# Substitutions in a minibinder against a CopG/Arc/MetJ transcriptional regulator

The target was a Pseudomonadota transcriptional regulator containing the CopG/Arc/MetJ DNA-binding domain.

Target sequence: MGPRIADTEKITINLGYVDLGQVDLMVQEGFYSNRTDFIRTAIRNQLERHAEVVKQSTARNSLDLGLRNYARVDLERAQRAEEMLHIKVLGLATIDQDVTPELARATIASVSVLGALHASPAVKAALADRTR

Starting minibinder: SLIRELREIAEEILRAETNRELSRLMAEFIEKFIDLPYEGKASDEEIIAIYERGIEAMERAMKKLGPVDIVILFTFLAFKEYFDQWLARVRARN

The predicted pose of the binder on its target:
Amino acid sequence: MGPRIADTEKITINLGYVDLGQVDLMVQEGFYSNRTDFIRTAIRNQLERHAEVVKQSTARNSLDLGLRNYARVDLERAQRAEEMLHIKVLGLATIDQDVTPELARATIASVSVLGALHASPAVKAALADRTR
Amino acid sequence: SLIRELREIAEEILRAETNRELSRLMAEFIEKFIDLPYEGKASDEEIIAIYERGIEAMERAMKKLGPVDIVILFTFLAFKEYFDQWLARVRARN
């Protein structure tokens, strides 16, 4: 049975400014076509969570929202795995004070922060050529 | 001094009359505050005092003027989350 347009029902939902801001950002960045697309997808994913043990979706962008901390142990793990990190954050990105400029350069391929970056001056200088 | 600058910005935040002005002042406060530990001149007590004053000012101003720019709002929420945790750790040490 294919649904007719009249088979849908409008609901009104109040969202807090933080939640709505996060939804709008994801639309702006191209994760979703519009607010409605995000909301419908979220509802379906929640319904499917109980029917499936693993939720599978393709994330085309790794943007972190809010607070993202990069500890020395995280960077050392990336270095041992021969992996490079791409910092993409809206909000506050932090790199712990015990991270050396050398470790940062060895493990962080790019920095794109809308908001603030909290890191030592030495680490900021070491990453300047890859900070957007 | 950076503490003096931050105090002045907190007072300007309380006097802000538009969301645009508030957004600019909040961004300025946050950017200067995160540099404060690297200056090396302020005691933890001084840093805590200006932090609490700045948070109070920003929250009161947002309550009065409504929402600020979305990037600034997310930056504020992340900033508060991070430094509230720092404050809790400092107080646990006495």

Every structure and outcome here was computed, and none was measured.

## 1. I34L and L77D

Together, the binder substitutions I34L and L77D brought a large predicted gain. In helix 2, I34 had rested against target H118 and made a backbone hydrogen bond to it; leucine kept the packing without the bond. Position 77, in helix 4, had no persistent target contact as either leucine or aspartate. These contacts did not explain the gain, and neither substitution could be credited alone. The variant became the parent sequence.

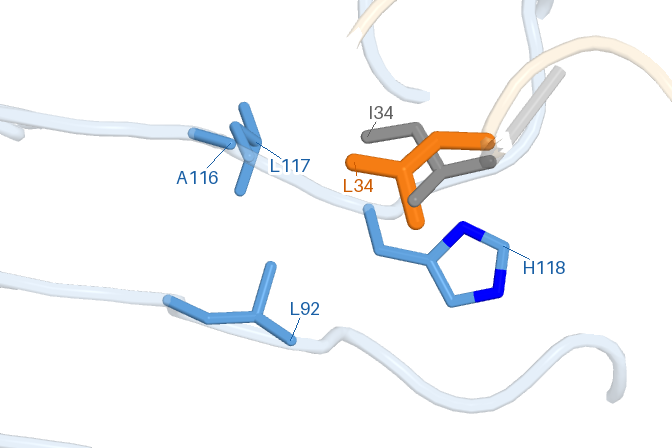
I34L near target L92, A116, L117 and H118, with the old binder overlaid on the new pose, the old side chain gray, the new one orange and target residues blue. Each close-up shows one of several predicted models, with close polar atoms joined by dashes; the text goes by what most predictions agree on, which may be fewer bonds.

## 2. Y38S and K63E

Y38S with K63E was inferior by the score, and the parent sequence was kept. Binder Y38, in helix 2, had lain against target Q97 and H118 through P121, hydrogen bonding to the backbone of S120. The much smaller serine held none of these contacts, while position 63, in helix 3, engaged the target in neither form. The binder moved, its L34 reaching target L92 and its Y82 leaving target H118. The new placement may have compensated poorly for the missing ring.

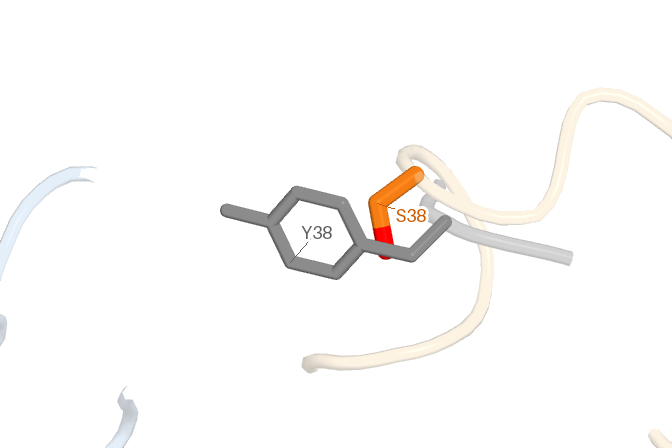
Y38S, with the old binder overlaid on the new pose and no target residue near enough to draw.

## 3. L73V and E81Q

The pair L73V and E81Q was predicted to be tolerated, scoring about level with the parent sequence, which stayed in place. Both sites lay in helix 4, where position 73 made no lasting target contact. Although the pose shifted, binder Q81 leaned on target L67 as the glutamate had. The two side chains have similar reach, suggesting that this contact did not need a charge.

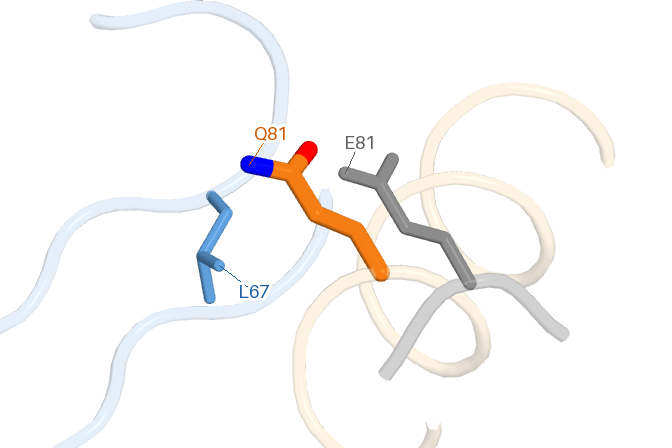
E81Q beside target L67.

## 4. V71L and D77E

A large predicted loss followed V71L and D77E. Binder V71, in helix 4, had sat against target L90 and L114, whereas D77 had no regular partner. The variant could not be placed on the target with confidence, so its contacts were unknown. Leucine may have fitted the site less well than the compact valine, though D77E could have contributed.

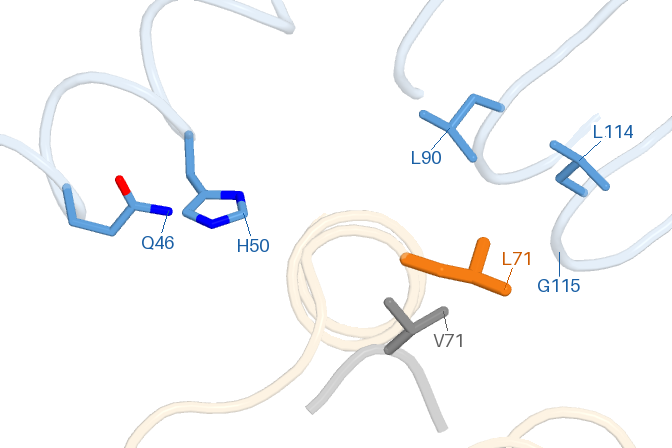
V71L with target Q46, H50, L90, L114 and G115.

## 5. E31A and Y38A

E31A and Y38A, both in helix 2, were predicted to be highly damaging. Binder E31 had made no sustained target contact, while Y38 had covered target Q97 and H118 through P121. No reliable pose emerged. Trimming both side chains may have left helix 2 with too little to hold the target, but their separate effects were unresolved.

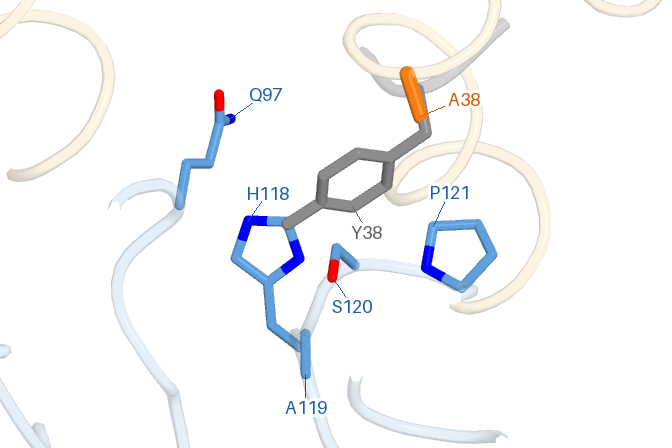
Y38A superimposed on the earlier design's pose, with target Q97 and H118 through P121.

## 6. A78L and F83G

The variant carrying A78L and F83G in helix 4 was far inferior by the score. Binder A78 had nestled against target G66, L67 and L92, and F83 had only grazed target H118. With no dependable pose, two explanations remained plausible: leucine could have crowded a space suited to a methyl group, and the flexible glycine could have destabilized the helix.

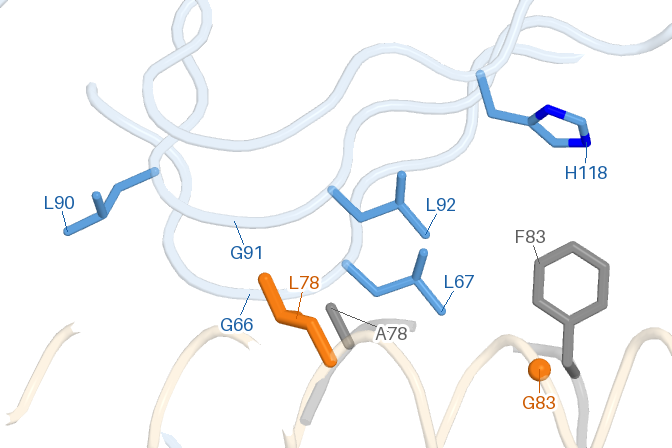
A78L and F83G superimposed on the earlier design's pose, with target G66, L67, L90, G91, L92 and H118.

## 7. Y38W and F79P

Combining Y38W with F79P gave a predicted loss. Of the tyrosine's target partners, the bulkier tryptophan retained only Q97. Proline settled against target L92, which F79 had merely brushed, but it lacks a backbone NH and may have distorted helix 4. In the shifted pose, binder A27, I30 and E31 met target A116, while binder T75 left target G91 and binder Y82 left target L92 and T94.

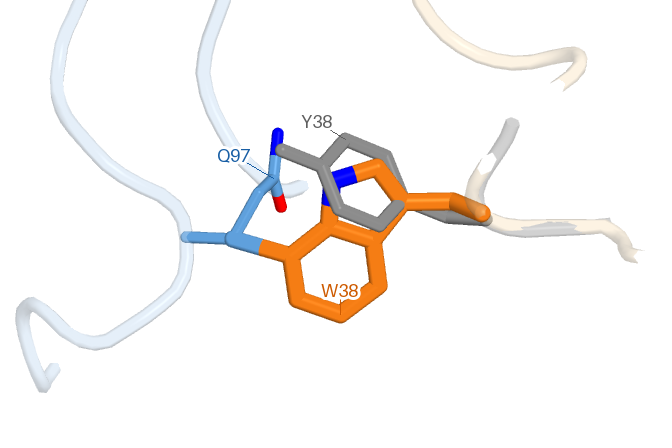
Y38W beside target Q97, with the old binder overlaid on the new pose.

## 8. I70Y and A78V

I70Y together with A78V was predicted to be severely damaging. Binder I70, in helix 4, had held no stable target contact, and the variant's placement was too uncertain to read. Valine branches close to the backbone, so it may have been too wide for the spot alanine occupied against target G66, L67 and L92. The new tyrosine could also have interfered.

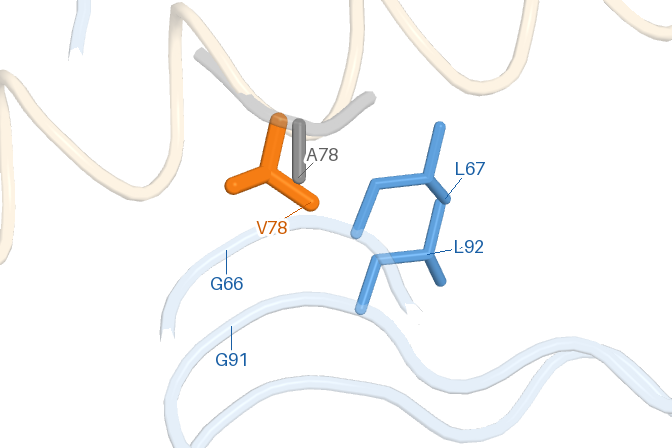
A78V superimposed on the earlier design's pose, with target G66, L67, G91 and L92.

## 9. D69I and A78I

D69I and A78I produced a large predicted loss. Binder D69 lay in a loop without a consistent target partner, and again no trustworthy pose was found. Isoleucine, like leucine and valine, added bulk where A78 had approached target G66, L67 and L92. The repetition pointed to a size limit, although each enlargement had come with another substitution.

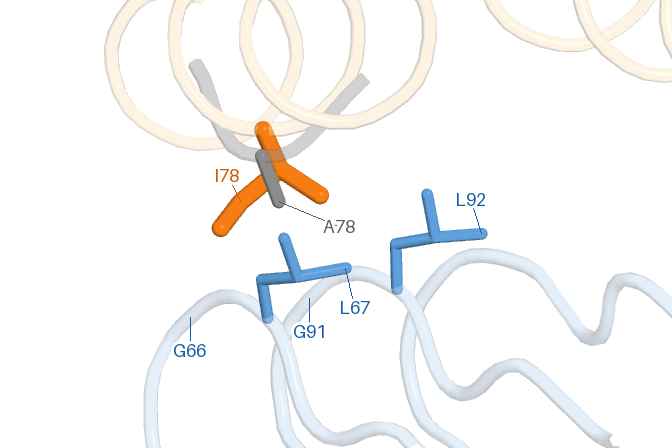
A78I superimposed on the earlier design's pose, with target G66, L67, G91 and L92.

## 10. I70N and Y82F

By the score, I70N with Y82F was greatly inferior to the parent sequence. Binder Y82, in helix 4, had spanned target L67, L92, T94 and H118, while I70 had no fixed partner. The variant lacked a convincing pose. Phenylalanine removed only a hydroxyl, and no hydrogen bond had been assigned to Y82, so the old contacts left the loss unexplained. The polar asparagine may have mattered as much.

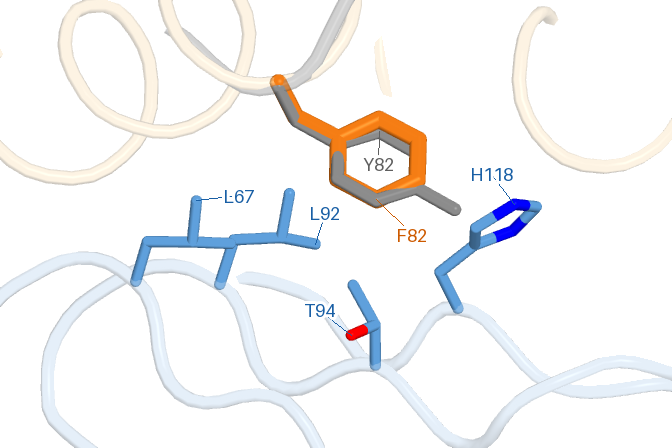
Y82F superimposed on the earlier design's pose, with target L67, L92, T94 and H118.

## 11. Y38F and V71T

Y38F plus V71T was predicted to be damaging. Binder F38 kept all the tyrosine's packing but lost the hydrogen bond to the backbone of target S120. Binder T71 still met target L90 and L114, now offering these nonpolar side chains a hydroxyl in place of a methyl. Either the missing bond or the added polarity could have been responsible.

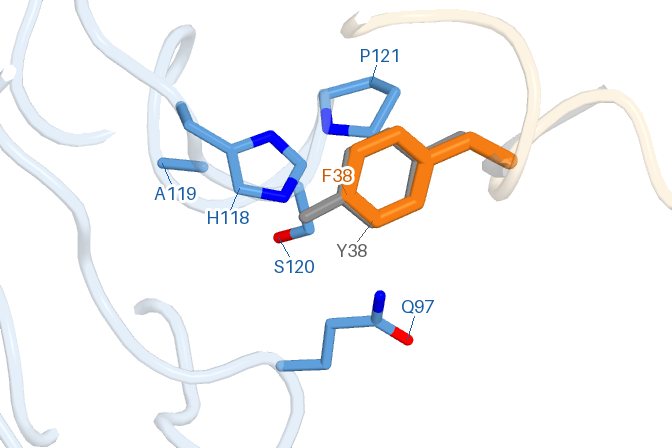
Y38F with target Q97 and H118 through P121.

## 12. A78V and E81D

The substitutions A78V and E81D led to a large predicted loss. Binder V78 still touched target G66, L67 and L92, but the shorter D81 no longer reached L67. The binder shifted: its A27 and I30 gained target A116, I30 also gained target L92, and its Y38 lost target H118, A119 and S120. Valine could thus be accommodated, though perhaps only by displacing the binder.

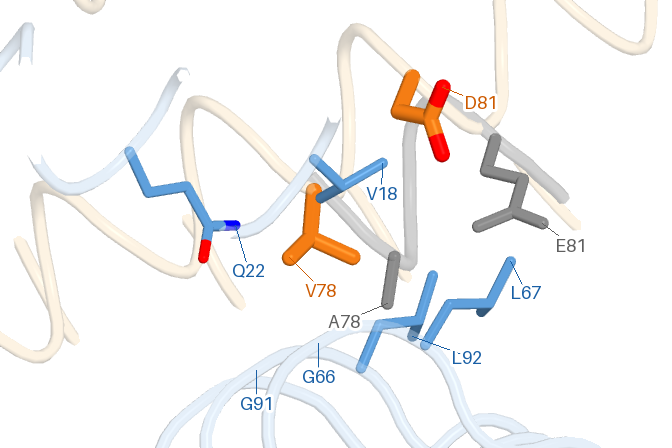
A78V and E81D with target V18, Q22, G66, L67, G91 and L92.

## 13. A78L and Y82D

A78L paired with Y82D was predicted to be very damaging. The two binder positions, about a helical turn apart, had both packed against target L67 and L92. No credible pose resulted. Leucine probably crowded this patch, while aspartate replaced a broad ring with a short, charged group ill suited to leucine neighbors.

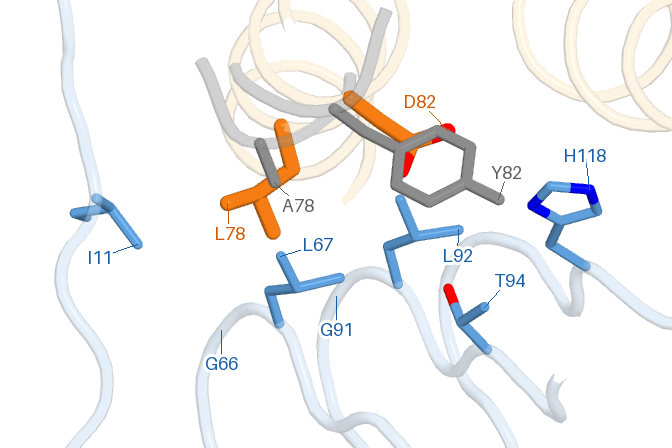
A78L and Y82D with target I11, G66, L67, G91, L92, T94 and H118.

## 14. D69N and V71K

The D69N and V71K variant was inferior by the score. Binder loop position 69 still had no lasting target contact. Binder K71 lay against target L90 and L114 as valine had, presumably through its methylene groups. Bringing a charge to this nonpolar surface was a likely cost, though the effect of D69N was not separated.

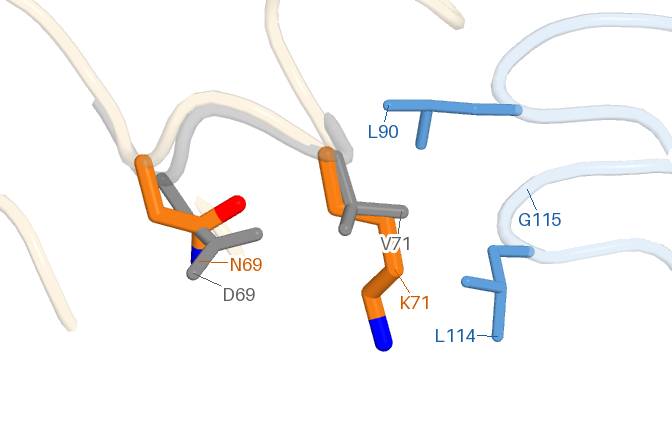
V71K and D69N with target L90, L114 and G115, the old binder overlaid on the new pose.

## 15. E21T and Y38S

E21T with Y38S yielded a predicted gain and became the parent sequence. Position 21, in helix 2, had no persistent target contact before or after, and serine again gave up all the contacts of Y38. As the pose shifted, binder A27 and I30 reached target A116, and I30 also met target L92. Binder T75 left target G91, and binder Y82 left target T94 and H118.

The tyrosine was therefore dispensable, perhaps because helix 2 found other packing. Yet similar new contacts had accompanied losses in variants 7 and 12, so they could not fully explain the gain. Y38S had also fared differently beside K63E, a reminder that each outcome belonged to a pair.

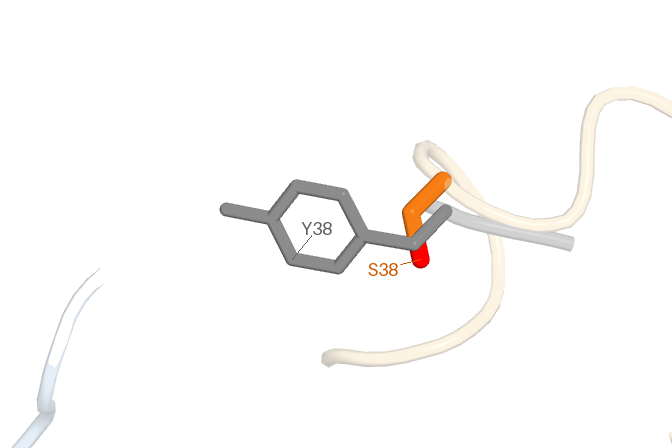
Y38S, with the old binder overlaid on the new pose and no target residue within drawing range.

## 16. E17R and K63E

E17R and K63E were predicted to be advantageous, and both entered the parent sequence. Neither binder position, 17 in a loop or 63 in helix 3, held a regular target contact before or after. The pose moved, but direct contacts offered no explanation. The two opposite charge reversals may have altered longer-range electrostatics or the binder's own fold.

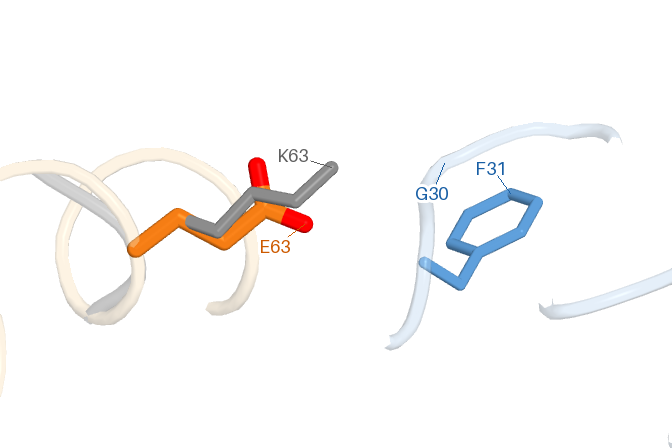
K63E with target G30 and F31, the old binder overlaid on the new pose.

## 17. I30T and S38D

A predicted loss came with I30T and S38D, both in helix 2. Binder T30 kept the isoleucine's partners, target L92 and A116, and D38 just skimmed target Q97 and H118, where serine had made no lasting contact. In the altered pose, binder E31 gained target A116 and binder T75 lost target G115. The smaller, more polar threonine probably suited its nonpolar partners less well, although the added charge at 38 may have contributed.

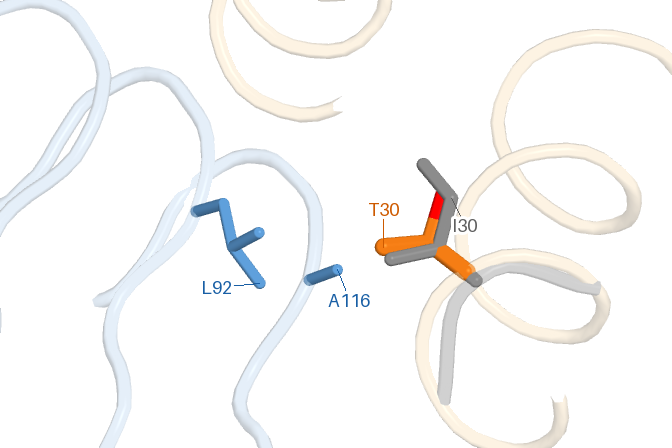
I30T with target L92 and A116, the old binder overlaid on the new pose.

## 18. A78L and E81M

A78L with E81M was markedly inferior by the score, and the parent sequence stood. Binder A78 had fitted against target G66, L67, G91 and L92, with E81 beside L67. No pose could be assigned with confidence. Methionine would ordinarily suit a leucine neighbor, so crowding at 78 was the likelier cause, in line with the earlier enlargements.

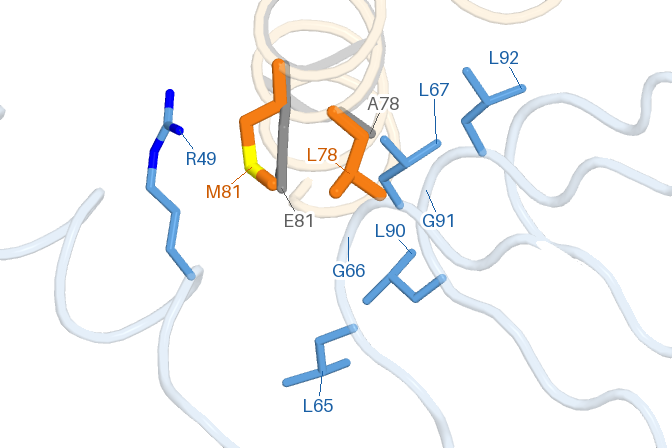
A78L and E81M superimposed on the earlier design's pose, with target R49, L65, G66, L67, L90, G91 and L92.

## The best design

Variant 16 was the best overall, carrying E17R, E21T, I34L, Y38S, K63E and L77D. It represented a large predicted gain over the start, and its interface was modelled with confidence.

Final sequence: SLIRELREIAEEILRARTNRTLSRLMAEFIEKFLDLPSEGKASDEEIIAIYERGIEAMERAMEKLGPVDIVILFTFDAFKEYFDQWLARVRARN

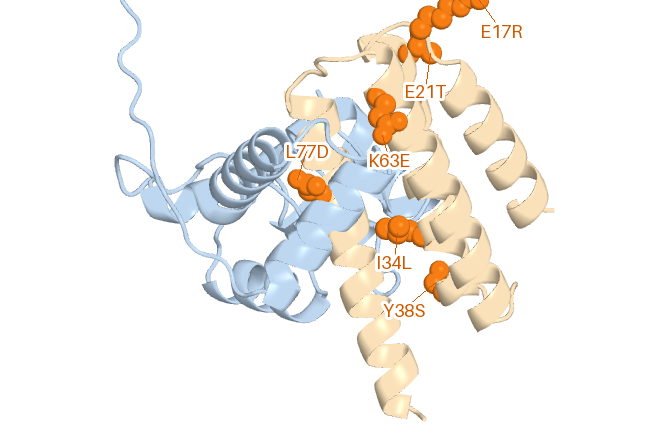
The whole final complex, with the target pale blue, the binder pale orange and side chains that differ from the start as orange spheres.

## What the target wanted from a binder

The predictions favored two binder helices covering a largely nonpolar surface of target strands and loops. In helix 4, they favored alanine at 78, against target G66, L67, G91 and L92. Every variant with a larger residue there suffered a large predicted loss, though each carried a second substitution. At 71 they favored a compact, nonpolar valine against target L90 and L114; variants with leucine, threonine or lysine were all inferior.

Binder I70 and F74 added packing on target L90, with F74 also reaching target L65, and binder T75 met target G115. Target L67 was covered by binder Y82, whose replacements appeared only in inferior variants, and by position 81, where glutamate or glutamine served.

In helix 2, the predictions favored nonpolar side chains: A27 on target A116, I30 on target L92 and A116, and L34 on target L92 and H118. Polar contacts lay alongside. Binder E31 hydrogen bonded to the backbone of target L117 and formed a salt bridge with target K124, while binder D35 hydrogen bonded to target H118. The final pose needed no aromatic ring at 38.

The predictions argued chiefly against bulk at 78 and, more tentatively, against polar groups at 30 or 71 and proline or glycine within helix 4. Positions outside the interface also deserved attention, since one predicted gain came entirely from residues with no persistent target contact.